The target is an AraC-type arabinose-binding/dimerisation domain-containing protein from metagenomes.

Target sequence, which may cover just one domain: MKPFRSFARFQIRWKEALGRPECPYLYRWTFLFFGYSIRLHHWLKSDDRRCFHDHSSSLISIILRGHYINVTPTGRHHVKAGSIWRAKAESRHYLDIPKGGAWTLLFFGRPYRKWCFWVDGHRRMRPLKYFHKYGIIQDENYQ

Starting binder, a nanobody numbered sequentially along its chain: DVQLQASGGGSVQAGGSLRLSCVASQNLSYDYFMGWYRQVPGSQRERVALIYQDDEDYAGSVEGRFTISRDNAKNSIYLQMNNLKPEDSAVYYCRAEYYYKYWGQGTQVTVSS

Predicted structure:
Amino acid sequence: MKPFRSFARFQIRWKEALGRPECPYLYRWTFLFFGYSIRLHHWLKSDDRRCFHDHSSSLISIILRGHYINVTPTGRHHVKAGSIWRAKAESRHYLDIPKGGAWTLLFFGRPYRKWCFWVDGHRRMRPLKYFHKYGIIQDENYQ
Amino acid sequence: DVQLQASGGGSVQAGGSLRLSCVASQNLSYDYFMGWYRQVPGSQRERVALIYQDDEDYAGSVEGRFTISRDNAKNSIYLQMNNLKPEDSAVYYCRAEYYYKYWGQGTQVTVSS
Repeated sequence: MKPFRSFARFQIRWKEALGRPECPYLYRWTFLFFGYSIRLHHWLKSDDRRCFHDHSSSLISIILRGHYINVTPTGRHHVKAGSIWRAKAESRHYLDIPKGGAWTLLFFGRPYRKWCFWVDGHRRMRPLKYFHKYGIIQDENYQ
Repeated sequence: DVQLQASGGGSVQAGGSLRLSCVASQNLSYDYFMGWYRQVPGSQRERVALIYQDDEDYAGSVEGRFTISRDNAKNSIYLQMNNLKPEDSAVYYCRAEYYYKYWGQGTQVTVSS
């Protein structure tokens, strides 16, 4: 049984490597306070590009260095350093990270929903079920 | 490299309980796909329980009896196994996955009638 969420007052997570420890797709620094978070991301590789995903809260993103492609149902949008954009939690996208990577600063609200992948353009699927069904990116063997 | 160490197996009478633990050798991010699989000799490993962030999934044969949990501060996952049946006897393996798959050494669970 999962308890109802409680929010930590303060946490700092320093340079978290997402993906392979020796070759991550993203480094993340997180300051978490009362459920809100400020995150610094050093993007090295793209999101899972098979399907769009949404988020557990609204967010504001500031691109500090580099550039990337924000891919949404309406198209591909080039975002470069100095840009500020915001998204509702329900907005669907994935990031296509070109060679050279990008640095972003993100401000997340308190989680109020569970994020999902969008399959077939209209059906939400929780990440656990998604990865169980379609596999994790770049790993087609479950050995 | 990530190394996984599973423990907590043993022998128990039907209806009993066991708690398996799996400790990772280094801090794994919240985004790792982790879980428990089991294998009877001569068969393929089968999924028992999976956990990803706040989401859990169970094989039908163990749903309601087994509970997976995760403690990121201790780099660990657990499998609480209640109301054990002889057909739950197997070697249990923990697994962590993101781009690579890491398997723990197995821990034997034996349930006697």

All structures and binding effects described here come from prediction rather than measurement.

## Variant 1: Y52V/D54R/D57W

Y52V/D54R/D57W changes the binder's CDR2. The starting design, which serves as the running best, has no reliably modelled position on the target, so the old residues have no assignable partners. Judged against it, the variant confers diminished predicted binding. Its placement is also uncertain, leaving no contacts to explain the decline.

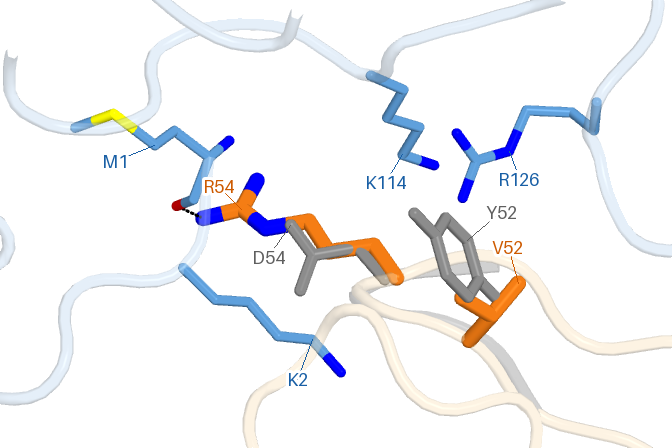
Y52V and D54R near target K114 and R126, with the old binder laid onto the new pose, old side chains in gray, new ones in orange and target residues in blue. Here and below, any dashes link polar atoms that lie close in one sampled model; the text counts only contacts that most of the models share.

## Variant 2: R95K/K101H

R95K/K101H replaces basic residues at either end of CDR3, neither with a known partner. Carrying these edits, the modelled complex appears about as stable as the running best. Neither K95 nor H101 keeps in contact with the target, which may be why the exchange matters little.

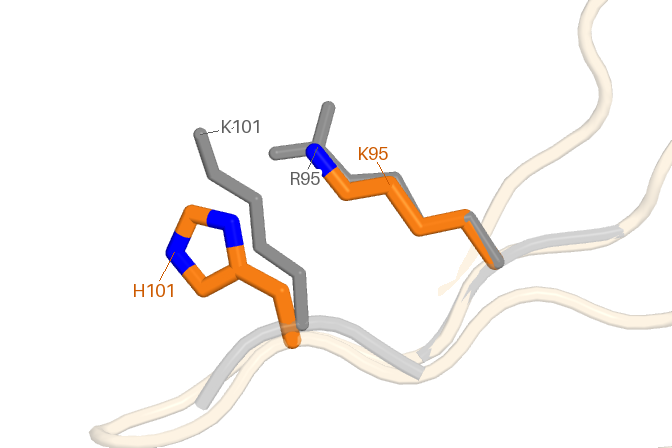
R95K and K101H, with the old binder laid onto the new pose and no target residue near enough to draw.

## Variant 3: Y30D

Y30D puts an acid in place of a CDR1 aromatic whose contacts are undefined. The predicted effect on binding is roughly neutral. D30 only grazes target R13, probably too lightly to profit from the opposite charge.

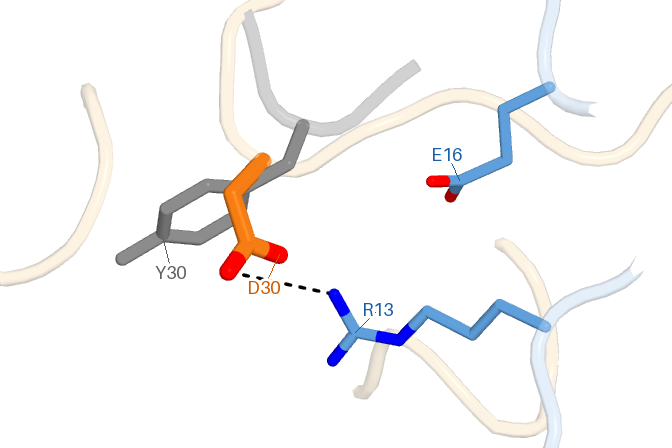
Y30D with target R13 and E16.

## Variant 4: R95L

R95L returns to the unplaced CDR3 arginine and removes its charge. Judged against the running best, it confers essentially no change in predicted binding. The pose is unresolved. With arginine, lysine and leucine faring alike, this position does not seem to be what limits the design.

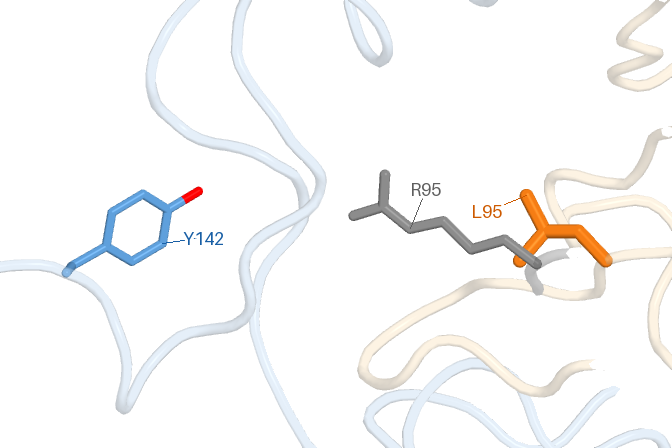
R95L with target Y142.

## Variant 5: Q26M

Q26M exchanges a polar CDR1 amide, again without an assigned partner, for a flexible nonpolar side chain. The predicted complex appears about as stable as the running best. The binder still finds no definite position, so M26 has no dependable contacts to interpret.

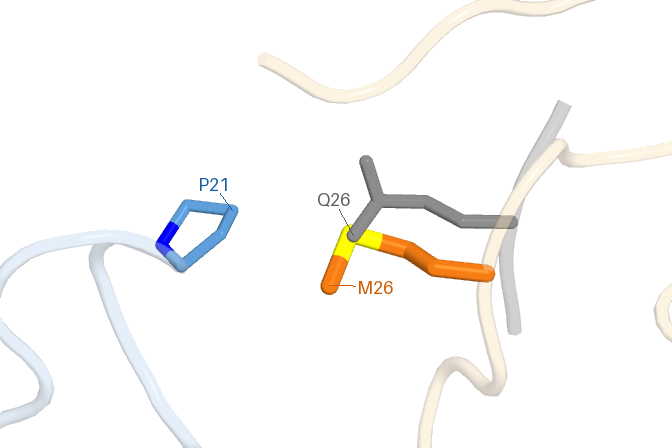
Q26M with target P21.

## Variant 6: I51M/Y99L

I51M/Y99L lengthens a CDR2 side chain and removes a CDR3 ring, both without established contacts. The effect on predicted binding is negative. The model is too uncertain to show why, or which edit is responsible.

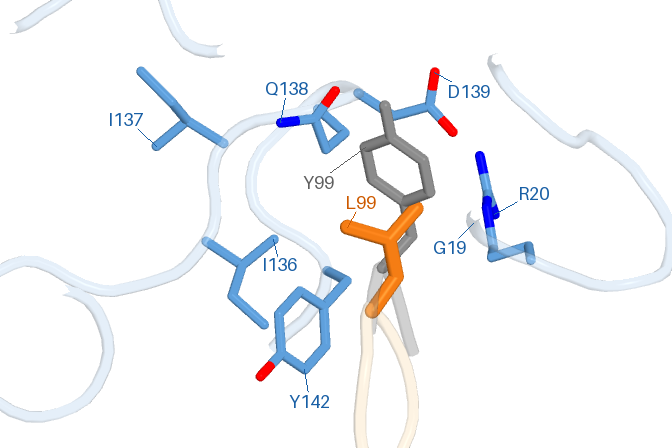
Y99L with target G19, R20, I136 and I137 among its neighbors.

## Variant 7: Y30F/E97D

Y30F/E97D removes a hydroxyl in CDR1 and shortens an acid in CDR3; neither original residue has a defined partner. Against the running best, the pair confers little or no change in computed binding. These conservative edits leave the docking unsettled.

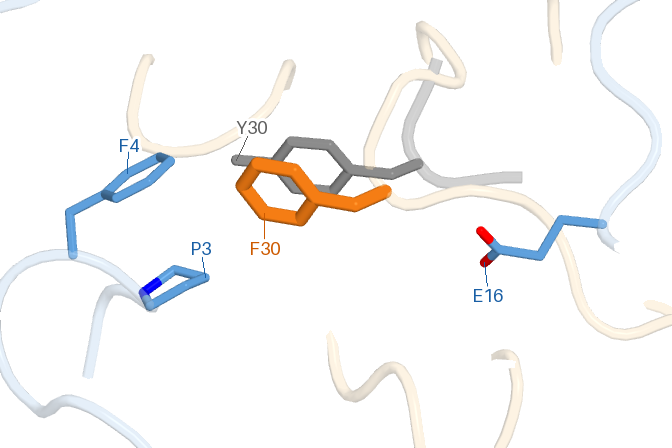
Y30F with target P3, F4 and E16.

## Variant 8: Y32S/I51L/Y52D

Y32S/I51L/Y52D replaces tyrosines in CDR1 and CDR2 with small polar residues and reshapes position 51, all at sites with unknown contacts. The modelled complex appears less stable than the running best. No trustworthy pose emerges. Losing aromatic surface is a possible cause, but the edits cannot be separated.

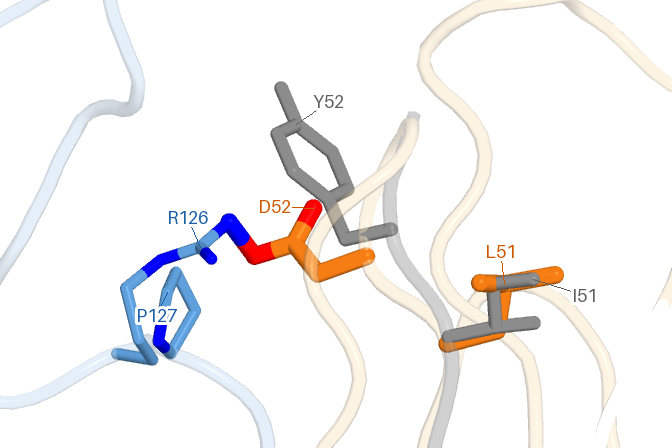
Y52D and I51L near target R126 and P127, with the old binder laid onto the new pose.

## Variant 9: D31N/F33I

D31N/F33I neutralizes an acid and trades a ring for a branched aliphatic side chain in CDR1. Neither old residue has a known partner in the starting design. The predicted effect on binding is strongly positive, and this variant becomes the running best.

The binder now adopts a well-defined pose. N31 rests against target L18, while I33 packs against target L128, F131 and I136. Isoleucine may fit this hydrophobic patch better than the larger phenylalanine, and a neutral amide should be easier to bury beside leucine than a carboxylate. Because the edits arrive together, neither can claim the gain alone.

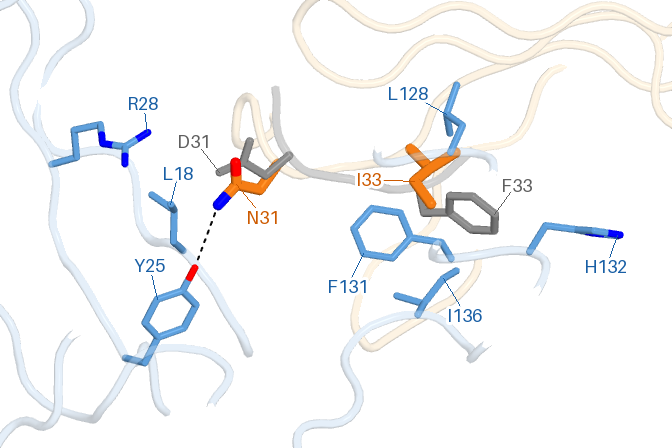
D31N and F33I with target L18, L128, F131 and I136 among the surrounding residues.

## Variant 10: N31I/Y52V

N31I/Y52V alters CDR1 N31, which lies against target L18, and CDR2 Y52, which packs against target W115, P127, L128 and F131. Judged against the running best, the pair confers greatly diminished predicted binding.

The defined pose disappears. Valine probably cannot span the surface that the tyrosine ring covers, and branched isoleucine may fit poorly at 31. Every variant that replaces Y52 fares worse, although each carries other edits too.

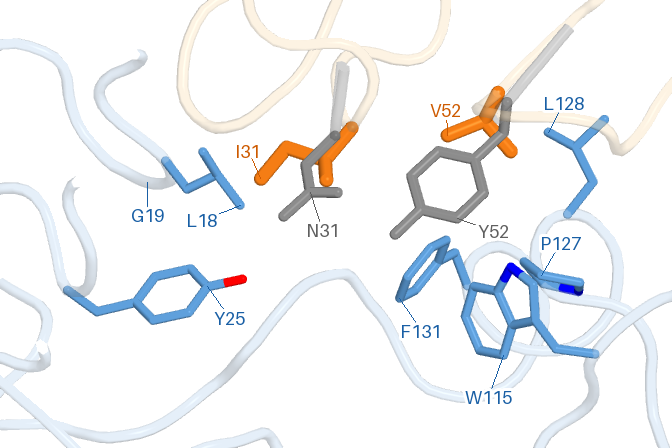
N31I and Y52V with target L18, W115, P127, L128 and F131 among their neighbors.

## Variant 11: D55Y

D55Y replaces a CDR2 aspartate that packs along target R126, P127 and L128, forms a salt bridge with R126 and hydrogen-bonds to the L128 backbone. Carrying D55Y, the predicted complex appears less stable than the running best.

Y55 packs against target K114, W115, P127 and L128 and hydrogen-bonds to the W115 backbone. Binder Y98 also gains packing on target L18 and a hydrogen bond to the G19 backbone. However, the aspartate's polar bonds vanish, binder D54 loses its salt bridge and backbone hydrogen bond with R126, and binder Q53 stops packing on W115. The new contacts apparently cannot repay the loss of the charged network.

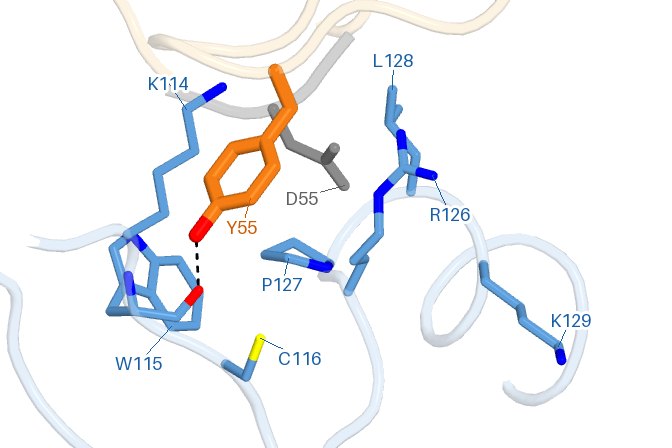
D55Y with target K114, W115 and R126 through K129.

## Variant 12: D55S

D55S substitutes a small, neutral side chain for the same aspartate, the partner of target R126 and the L128 backbone. The effect on predicted binding is strongly negative.

The binder can no longer be placed reliably. Serine lacks both the aspartate's charge and the bulk with which tyrosine may partly compensate. Together, these single edits suggest that the carboxylate anchors CDR2 and that polarity alone is insufficient.

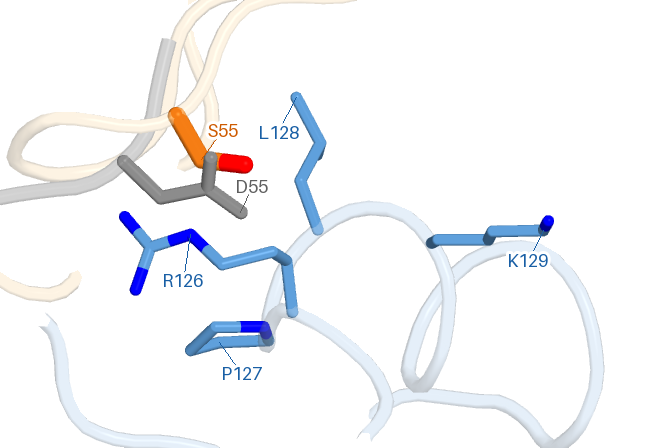
D55S with target R126, P127, L128 and K129.

## Variant 13: Y98N

Y98N shrinks a CDR3 residue that packs against target G19 and I136. Judged against the running best, it confers improved predicted binding and is carried forward.

N98 hydrogen-bonds to the backbone of target G19, and binder S29 now touches target E16. Packing is lost between binder Q53 and target W115, and between binder Y99 and target Y142. Glycine leaves its backbone accessible, so a compact amide plausibly suits this loop better than a bulky ring.

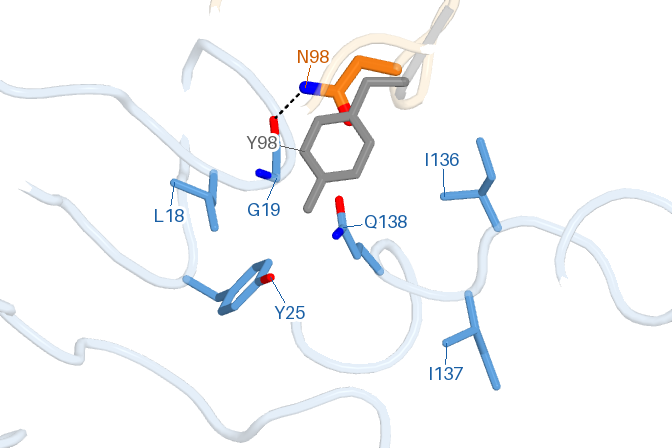
Y98N with target L18, G19 and I136 among the nearby residues.

## Variant 14: N27V/S29Q/E97G

N27V/S29Q/E97G changes CDR1 and CDR3. Beforehand, N27 has no persistent target contact, S29 lies against target E16, and E97 lies against target I136. The modelled complex appears more stable than the running best, and all three edits are kept.

The pose shifts. Q29 still packs on E16, while V27 and G97 have no lasting contacts. Binder N31 gains a hydrogen bond to E16, and binder N98 adds a hydrogen bond to the target A17 backbone and packing on P21. In exchange, binder I33 leaves target L128, and binder Y100 gives up packing on P21 and a hydrogen bond to E22. Removing a charge beside hydrophobic I136, or loosening CDR3 with glycine, may let the loops settle better, but no edit is tested alone.

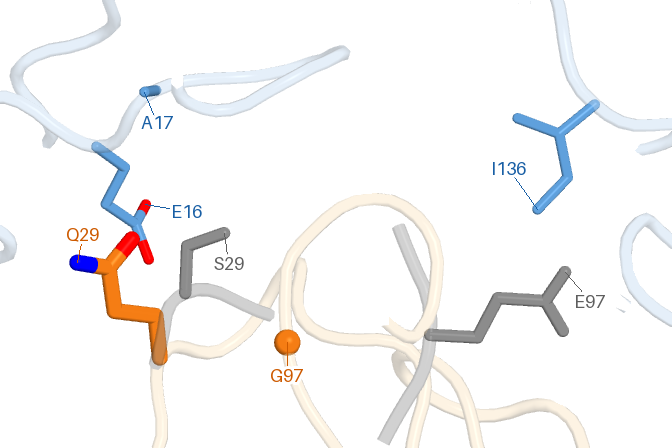
S29Q and E97G with target E16, A17 and I136.

## Variant 15: I51T

I51T makes a CDR2 residue that just brushes target L128 smaller and more polar. The predicted effect on binding is about neutral, and the running best is unchanged. T51 touches L128 equally lightly, suggesting that this side chain contributes little to the interface.

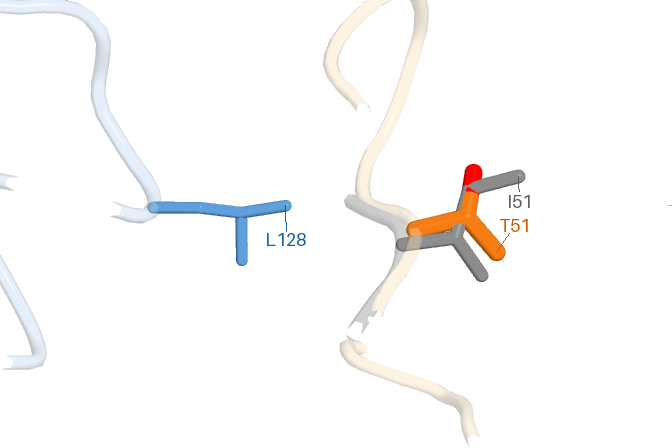
I51T with target L128.

## Variant 16: N31R/I33L/D54S

N31R/I33L/D54S alters CDR1 and CDR2. N31 hydrogen-bonds to target E16 and packs on L18, I33 packs on target F131 and I136, and D54 holds target R126 through a salt bridge and a hydrogen bond from its own backbone. Against the running best, the variant confers sharply diminished predicted binding.

No dependable pose survives. Arginine could in principle pair with E16 but may be too long here, leucine branches differently from isoleucine, and serine cannot form a salt bridge. Any or all of these could underlie the loss.

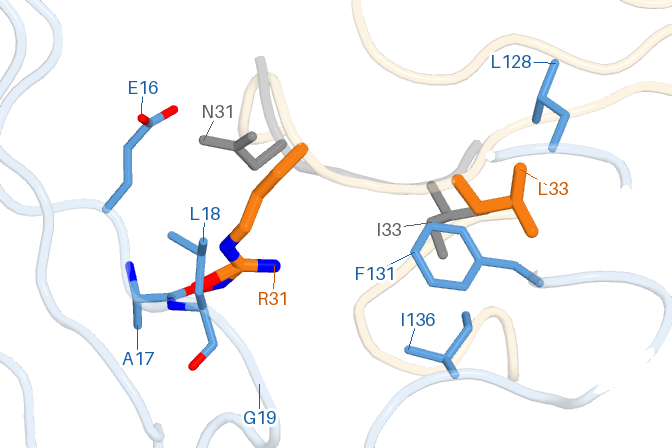
N31R and I33L with target E16, L18, F131 and I136 among their neighbors.

## Variant 17: I33V/I51L/Q53A

I33V/I51L/Q53A edits I33, which packs on target F131 and I136, along with I51, which skims target L128, and Q53, which hydrogen-bonds to target W115. Carrying these edits, the predicted complex appears less stable than the running best.

V33 keeps F131 but no longer reaches I136, A53 has no stable contact, and L51 remains marginal. Binder N31 also loses its hydrogen bond to target E16. A new salt bridge from binder D54 to target K114 and a hydrogen bond from binder Y99 to the target D139 backbone evidently do not compensate. The shortened side chains at 33 and 53 are the likeliest causes, though their shares are unknown.

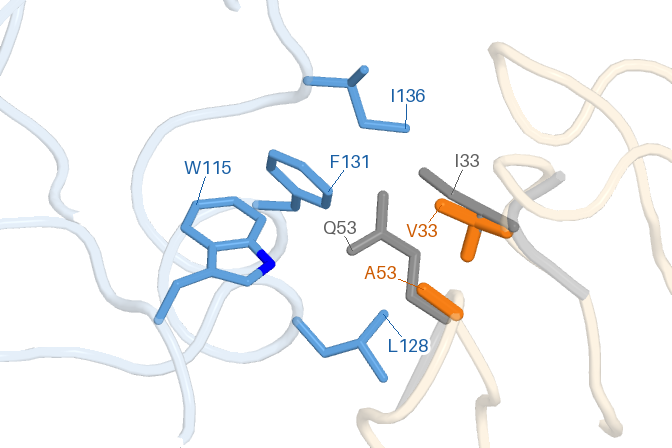
I33V and Q53A with target W115, L128, F131 and I136.

## The final design

The best design overall is variant 14, which carries N27V/S29Q/D31N/F33I/E97G/Y98N. It has a confidently modelled interface and far better predicted binding than the start.

Final sequence: DVQLQASGGGSVQAGGSLRLSCVASQVLQYNYIMGWYRQVPGSQRERVALIYQDDEDYAGSVEGRFTISRDNAKNSIYLQMNNLKPEDSAVYYCRAGNYYKYWGQGTQVTVSS

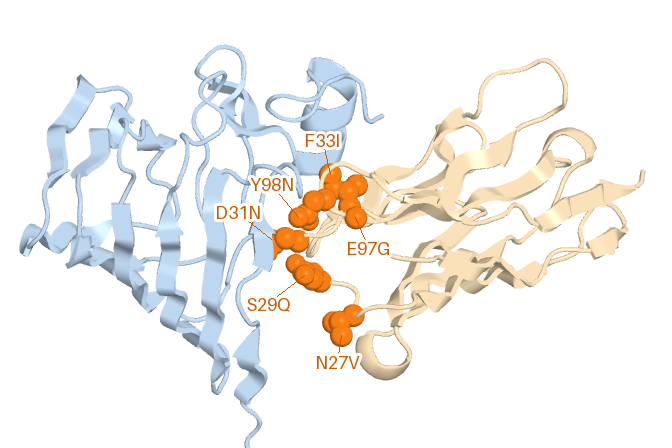
The final complex, with the target in pale blue, the binder in pale orange and side chains that differ from the start as orange spheres.

## What the target wants

The predictions favor an acidic CDR2 facing the target's basic residues. Binder D54 and D55 pair with target R126, and binder D57 with K129; the evidence is most direct for aspartate at 55. Beside these charges, the models favor hydrophobic cover for target P127, L128, F131 and I136, supplied by the binder's aromatic Y52, branched I33, L50, Y99 and Y100.

Along the target's stretch from E16 to P21, the predictions favor neutral amides: binder N31 bonds to E16, N98 bonds to the A17 and G19 backbone, and Q29 packs on E16. Another amide, binder Q53, bonds to target W115. Binder position 51 tolerates threonine, and 27 and 97 need no direct contact.

The predictions argue against removing the carboxylate at binder position 55 or restoring tyrosine at 98. With less certainty, since these edits come in groups, they also disfavor losing the ring at 52, the acid at 54 or the amides at 31 and 53, and reshaping the isoleucine at 33.